# Designing a minibinder against a MutT/Nudix family protein from Geomicrobium

The surface covered by this binder is a mixed one. Exposed tryptophans and an isoleucine offer greasy patches, while arginine, lysine and aspartate side chains place charge of both signs close by. The target is a MutT/Nudix family protein from Geomicrobium, and the binder is a 91-residue helical minibinder. All structures and outcomes here are computed: whether an edit strengthens or weakens binding is a prediction that no experiment has checked.

Target sequence: MSQQKVTAYITREYAGETQLLTLTSEDTNWAGVEVPGGTVDPGETLEQALYREIAEESGICKNQLTLVKYLGHNTYQSRTTQEIMIRHNYHLIFTGDSKHVFTHSVESNDIDHGWLYHYEWKTIYNKHVIKLADKLQPGLVELYKLL

Binder, starting sequence: MSRSNDTPAERAARFRAVRPFRKAAIEFLKSARGSPAEQLAQLKAQFEEKAEAEGVENVEDVYDDLIEILDSDPFDDVDKLVEMLMAIRNQ

Backbone model:
Amino acid sequence: MSQQKVTAYITREYAGETQLLTLTSEDTNWAGVEVPGGTVDPGETLEQALYREIAEESGICKNQLTLVKYLGHNTYQSRTTQEIMIRHNYHLIFTGDSKHVFTHSVESNDIDHGWLYHYEWKTIYNKHVIKLADKLQPGLVELYKLL
Amino acid sequence: MSRSNDTPAERAARFRAVRPFRKAAIEFLKSARGSPAEQLAQLKAQFEEKAEAEGVENVEDVYDDLIEILDSDPFDDVDKLVEMLMAIRNQ
């Protein structure tokens, strides 16, 4: 069975510019920038996992978000088992109030509980401005096609 | 993904204990030099020293937990690190 993951590409309009919500981890800020996401738990739908991961990792609640579009998926093989990993990518729009930068401590029942994430709204100028972690870049490429 | 034998609290504590090893492993990857065998020996020695300093009694659990965390890591740079950790674990 494939392990499934969800990934949130969250945008907002601010001062006439489209911005993407990005994060770095206090403990692993060594190779670049990420976006919210994580593993789908047994019994969850993809959308349930999506909103749960966003809330756990960023503190942003479902009522502050509008799900715009499924961006498709990308696959890769597990480093350890050769099992196929499937990452489902989603575009959401943030409709709440937020500081340009903020910090959130992860609240989960998993290995990331208590991790400190540093969030920043980064302006989207063109496809070369924002570079995400390798496995997260394909979803951003798909998002750029819609903007 | 959780292991079936731990309670949720035990699992969380074990994974929190792995965080310093994850950071050290990433820093090792950035600076490592020498042959593959030399790098493997260096990483193993670093981890054994750190396990002693942190009071970790079963370093094999650290390797297993770290491999699990890094398998999910979205950065391709960790591919080599996972291969090295698996090689150490299988010695």

In the starting model, binder helix 1 lays Phe15 against target Ile111, Arg19 against Asp27 and Trp115, Arg22 against Thr28 and Trp115, and Ile26 and Lys30 against Trp30. Further along the binder, Asp71 hydrogen-bonds to Ser78 and Thr80. The loop residues Pro74 and Phe75 sit among Trp30, Glu34, Ala133 and Leu136, and helix 4 runs past Arg79, Asp134 and Lys135. Each design below changes the best design so far, which at first is this starting one.

1. The first edit is D76N, at the start of binder helix 4. Asp76 forms a salt bridge with target Lys135, and its backbone hydrogen-bonds to Asp134, although its negative charge also lies near that of Asp134. The design is predicted to impair binding severely, so the starting design stays the best so far. The model no longer settles on a confident placement. A likely reason is that neutral asparagine cannot form the salt bridge with Lys135.

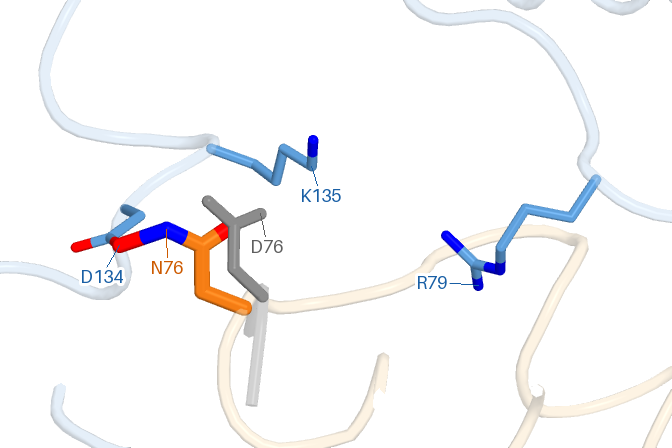
Close-up of D76N with target residues Arg79, Asp134 and Lys135; the old side chain is gray, the new one orange and the target blue. The close-ups each come from a single predicted structure, whose polar contacts are dashed; the text goes by what most predictions agree on, which may be fewer bonds.

2. Two edits come together: P36E in helix 2, where Pro36 has no steady contact with the target, and S72N at the end of helix 3, where Ser72 only grazes target Lys5 and Arg79. The design is expected to bind about as well as the best so far, and is not carried forward. Asn72 now hydrogen-bonds to Lys5, and binder Lys23 gains a salt bridge with Asp27, while Phe75 loses its contact with Ala31. Glu36 still touches nothing. The gains and the loss may roughly cancel.

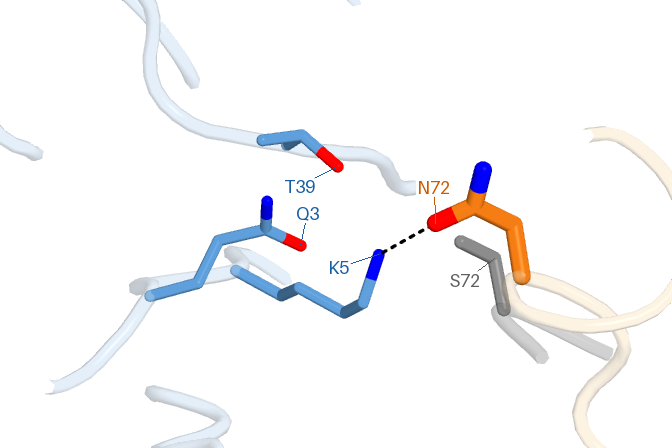
Close-up of S72N with target residues Gln3, Lys5 and Thr39.

3. This design combines D6E, D76N and D77E. Asp6 lies in a loop away from the target, Asp76 pairs with Lys135 as before, and Asp77 rests against target Trp30. The design underperforms in silico, and the starting design remains the best. No confident placement emerges, so there are no new contacts to read. Losing the negative charge at 76 is a plausible cause, though the trio does not separate the three edits.

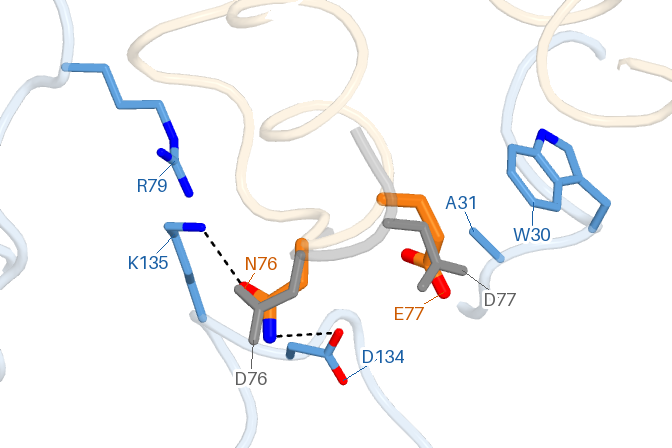
Close-up of D76N and D77E with target residues Trp30, Ala31, Arg79, Asp134 and Lys135.

4. S72N returns, now paired with D76N. The old residues are the same: Ser72 skims Lys5 and Arg79, and Asp76 holds Lys135. The pair is expected to be a weaker binder, and the best design so far does not change. Again the model gives no trustworthy position for either new side chain. A polar contact at 72 would probably not make up for a lost charge pair at 76, but that remains an inference.

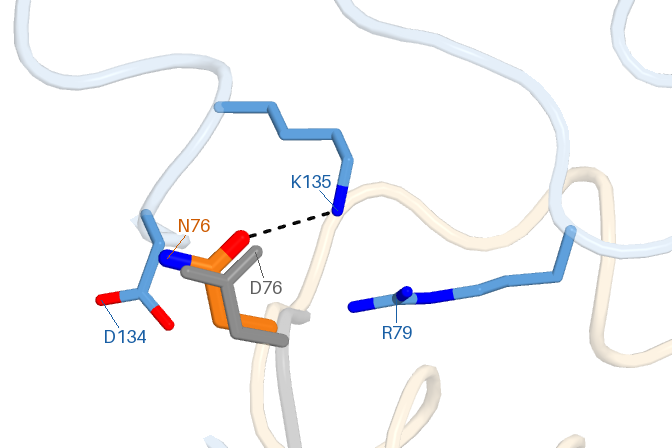
Close-up of D76N with target residues Arg79, Asp134 and Lys135.

5. Here P36E, away from the interface, accompanies D77E, which lengthens an acidic side chain resting against Trp30. The predicted binding is essentially unchanged, so the starting design is kept. Glu77 lightly touches Trp30, Ala31 and Asp134. Elsewhere, Arg22 gains a salt bridge with Asp27 and Asp79 gains one with Lys135, but Phe15 comes away from Ile111, and the backbones of Leu70 and Asp71 lose hydrogen bonds to Arg79. This looks like an exchange of contacts more than a net gain.

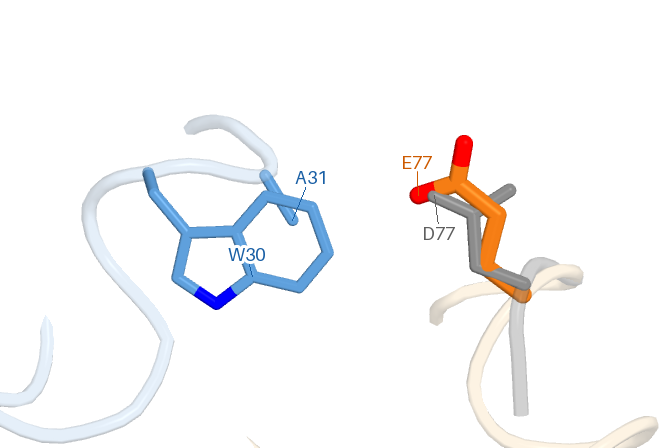
Close-up of D77E with target residues Trp30 and Ala31.

6. A single edit, R22G, falls in the middle of helix 1, where Arg22 lies against target Thr28 and Trp115. It is computed to be unfavorable, and the starting design stands. The model finds no confident pose to inspect. Glycine has no side chain with which to cover Thr28 or Trp115, which probably accounts for much of the loss.

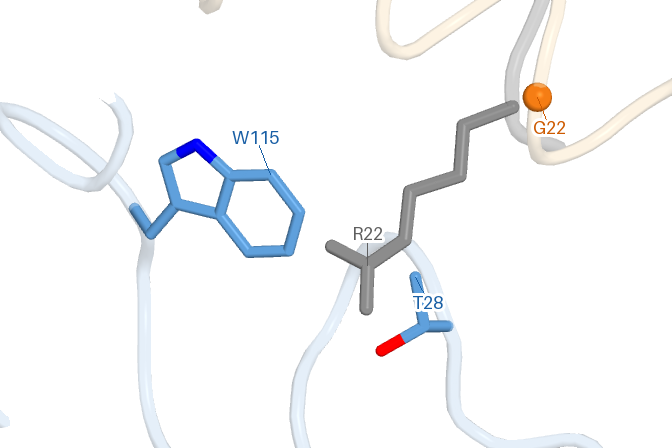
Close-up of R22G, laid onto the earlier design's pose, with target residues Thr28 and Trp115.

7. Three edits are made at once: F15K, D73F and M86Y. Phe15 covers target Ile111, the backbone of Asp73 hydrogen-bonds to Arg79, and Met86 sits against Thr80. The design is predicted to impair binding, so nothing is carried forward. Its placement is uncertain, and the edits cannot be told apart. One likely contributor is F15K, which puts a charged side chain where a greasy one met a greasy isoleucine.

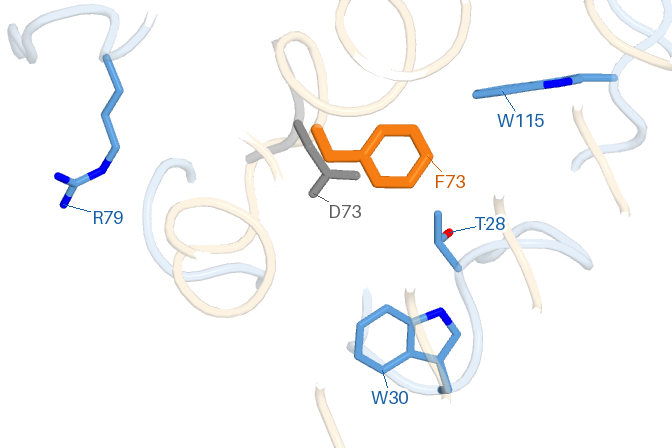
Close-up of D73F with target residues Thr28, Trp30, Arg79 and Trp115.

8. S72N is now made alone on the starting design, replacing a serine that only brushes Lys5 and Arg79. The design comes out level with the best so far, which therefore stays in place. Asn72 makes a hydrogen bond to Lys5, as its larger polar side chain might allow, while Val78 loses its contact with Arg79. Any benefit at 72 is too small to show here.

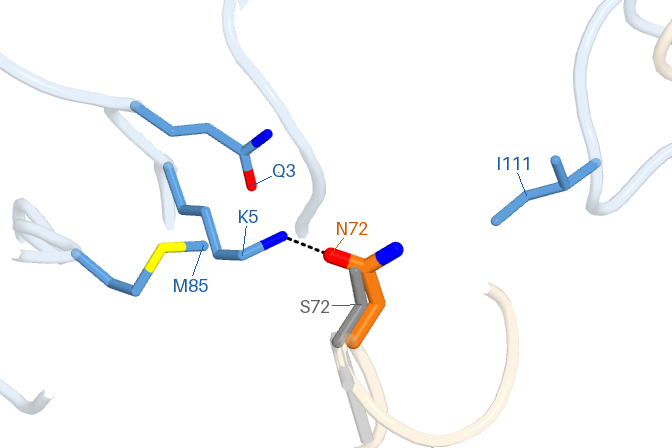
Close-up of S72N with target residues Gln3, Lys5, Met85 and Ile111.

9. Two helix 1 edits follow, R19N and K23Y. Arg19 lies against target Asp27 and Trp115, while Lys23 has no steady contact. Together they are expected to hurt binding, and the starting design is retained. The new side chains have no reliable position. Asparagine is shorter than arginine and carries no positive charge to offer Asp27, a probable part of the problem, although K23Y may also contribute.

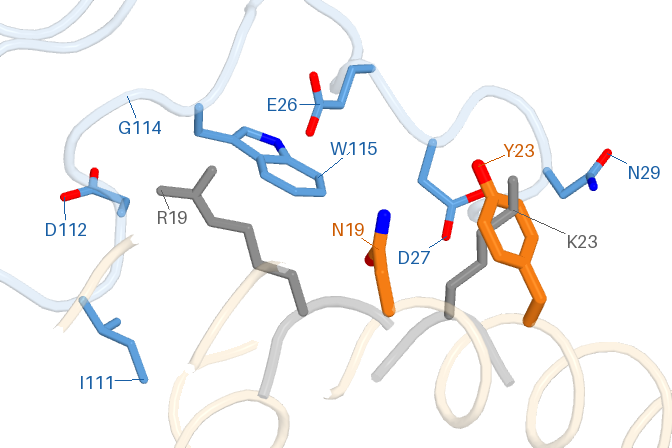
Close-up of R19N and K23Y with target residues Glu26, Asp27, Asn29, Ile111, Asp112, Gly114 and Trp115.

10. P20K, on helix 1 but without a steady target contact, joins D77E, where Asp77 rests against Trp30. This design outperforms the best so far in silico and replaces it, so Lys20 and Glu77 are carried forward. Glu77 keeps to Trp30, though near the like charge of Asp134. Val18 reaches Ile111, Arg22 pairs with Asp27, and Ile26 also touches Asp27, while Val78 leaves Arg79. Lys20 itself touches nothing, so the contacts do not show which edit matters.

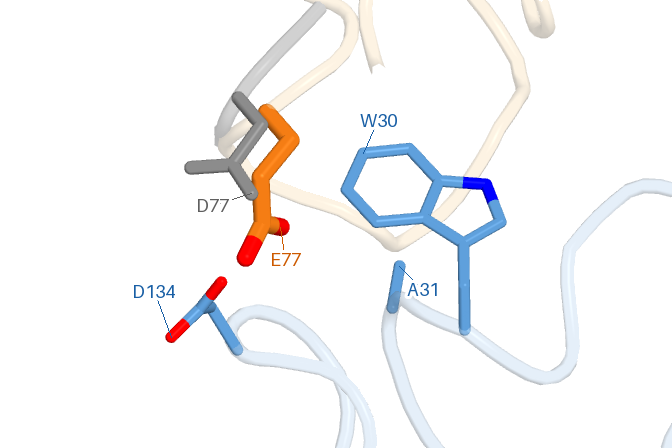
Close-up of D77E with target residues Trp30, Ala31 and Asp134.

11. P74L and F75I change the loop before helix 4. Pro74 sits against target Glu34, Ala133 and Leu136 and shares a backbone hydrogen bond with Lys135; Phe75 touches Thr28, Ala31, Gly32, Glu34 and Ala133. The pair is computed to be highly unfavorable, and the design with Lys20 and Glu77 remains the best. No confident pose is found. Isoleucine is smaller than phenylalanine and lacks its aromatic ring, so it may fill this pocket poorly, but the share owed to P74L is unknown.

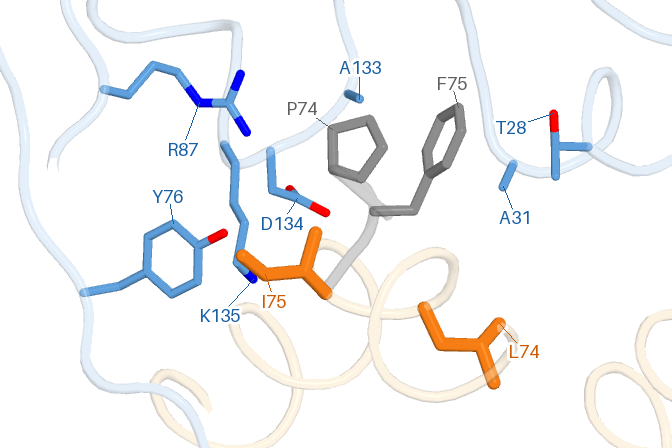
Close-up of P74L and F75I, laid onto the earlier design's pose, with target residues Thr28, Ala31, Tyr76, Arg87, Ala133, Asp134 and Lys135.

12. S72N is made again, this time on the design with Lys20 and Glu77, where Ser72 already hydrogen-bonds to Lys5. The edit is predicted to improve binding, and Asn72 joins the best design so far. It keeps the hydrogen bond to Lys5, while Phe75 loses its contact with Thr28. The listed contacts do not explain the gain, nor why the same edit made no difference on the starting design.

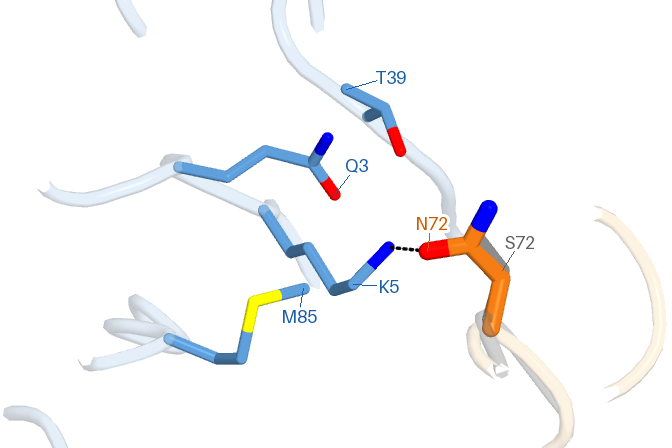
Close-up of S72N with target residues Gln3, Lys5, Thr39 and Met85.

13. D76N is tested on this newer background. Asp76 still forms its salt bridge with Lys135 beside the like charge of Asp134. The design is expected to be a far weaker binder, and Asp76 is kept. The model again has no confident placement. As before, loss of the charge pair with Lys135 is the simplest explanation.

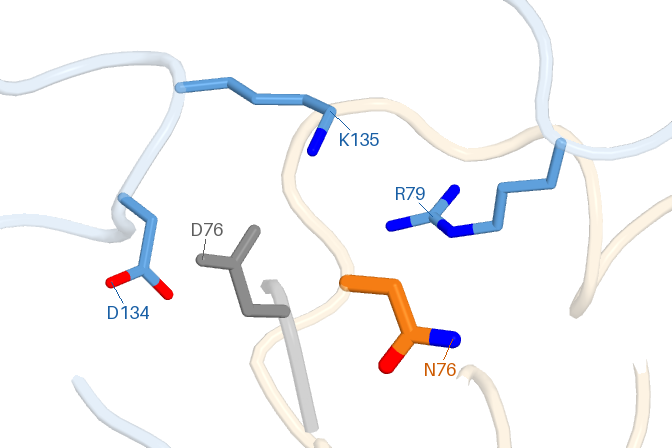
Close-up of D76N, laid onto the earlier design's pose, with target residues Arg79, Asp134 and Lys135.

14. A13I enlarges a small side chain on helix 1 that has no steady contact with the target. Predicted binding barely moves, and the best design so far keeps Ala13. Ile13 does not touch the target either, which fits the lack of effect.

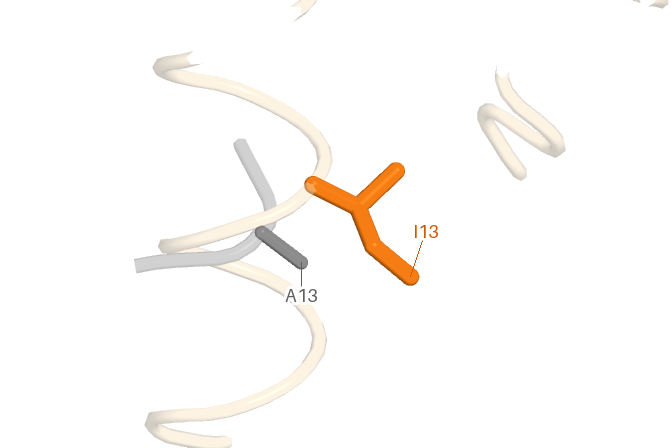
Close-up of A13I, with no target residue near enough to be drawn.

15. A13I comes back with Q46K and V82L. Ala13 and Gln46 have no steady target contact, whereas Val82, on helix 4, lies against Arg79. The trio is expected to help, and all three edits are carried forward. Leu82 touches both Arg79 and Thr80, as its greater size might permit, and Arg19 gains a salt bridge with Asp27. In exchange, Lys30 leaves Trp30 and Asp71 loses a salt bridge with Arg79. The gain cannot be assigned to one edit.

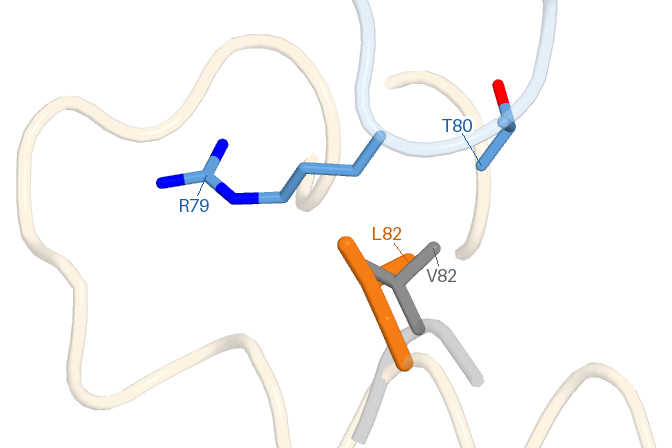
Close-up of V82L with target residues Arg79 and Thr80.

16. D76N is tried on this latest design, where Asp76 has the same contacts as before. It is predicted to impair binding, and Asp76 stays. This time the pose is confident: Asn76 keeps its backbone hydrogen bond to Asp134, but has a hydrogen bond to Lys135 in place of the salt bridge. Phe75 also loses Val33. An uncharged partner for Lys135 is probably the weaker one.

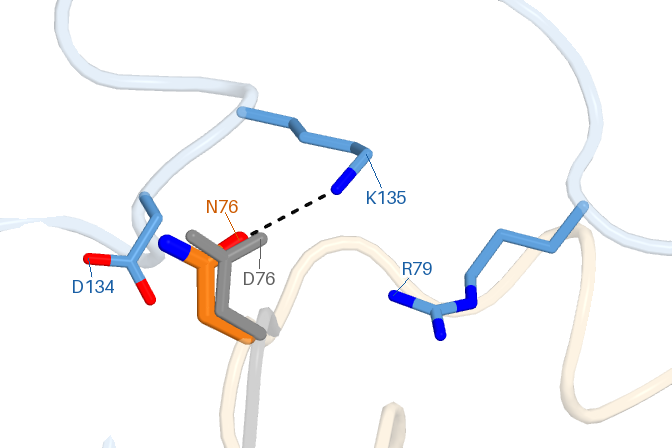
Close-up of D76N with target residues Arg79, Asp134 and Lys135.

The overall best is therefore the design from paragraph 15, carrying A13I, P20K, Q46K, S72N, D77E and V82L. It is predicted to bind far better than the starting design.

Binder, final sequence: MSRSNDTPAERAIRFRAVRKFRKAAIEFLKSARGSPAEQLAQLKAKFEEKAEAEGVENVEDVYDDLIEILDNDPFDEVDKLLEMLMAIRNQ

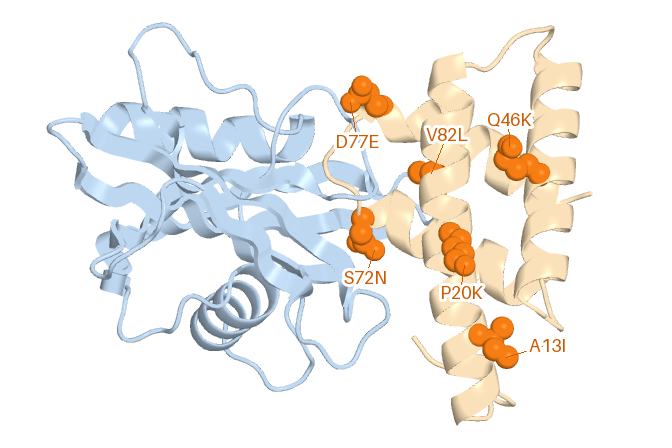
The whole final complex, with the target pale blue, the binder pale orange, and the side chains that differ from the start shown as orange spheres.

What does this target want from a binder? The clearest signal is at binder position 76, beside Lys135: the predictions favor a negatively charged aspartate, and asparagine does worse in every design that carries it, alone or in company. On helix 1, they favor a long arginine at 22 over glycine. Arginine at 19 also suits Asp27 and Trp115, though it was tested only together with a change at 23.

Near Ile111, a greasy residue such as Phe15 makes chemical sense, and Pro74 and Phe75 fit the loop region around Glu34 and Ala133. Both ideas rest on combined edits. At 72, a polar asparagine facing Lys5 ranges from neutral to helpful when made alone, depending on the background. Glutamate at 77 is tolerated against Trp30, and leucine at 82 may cover Arg79 and Thr80 better than valine, but neither was tested alone.

What to avoid, on these predictions, is neutralizing the acid that faces Lys135 or stripping the side chain that covers Trp115. Replacing several contact residues at once is also risky, and it hides which change did the harm.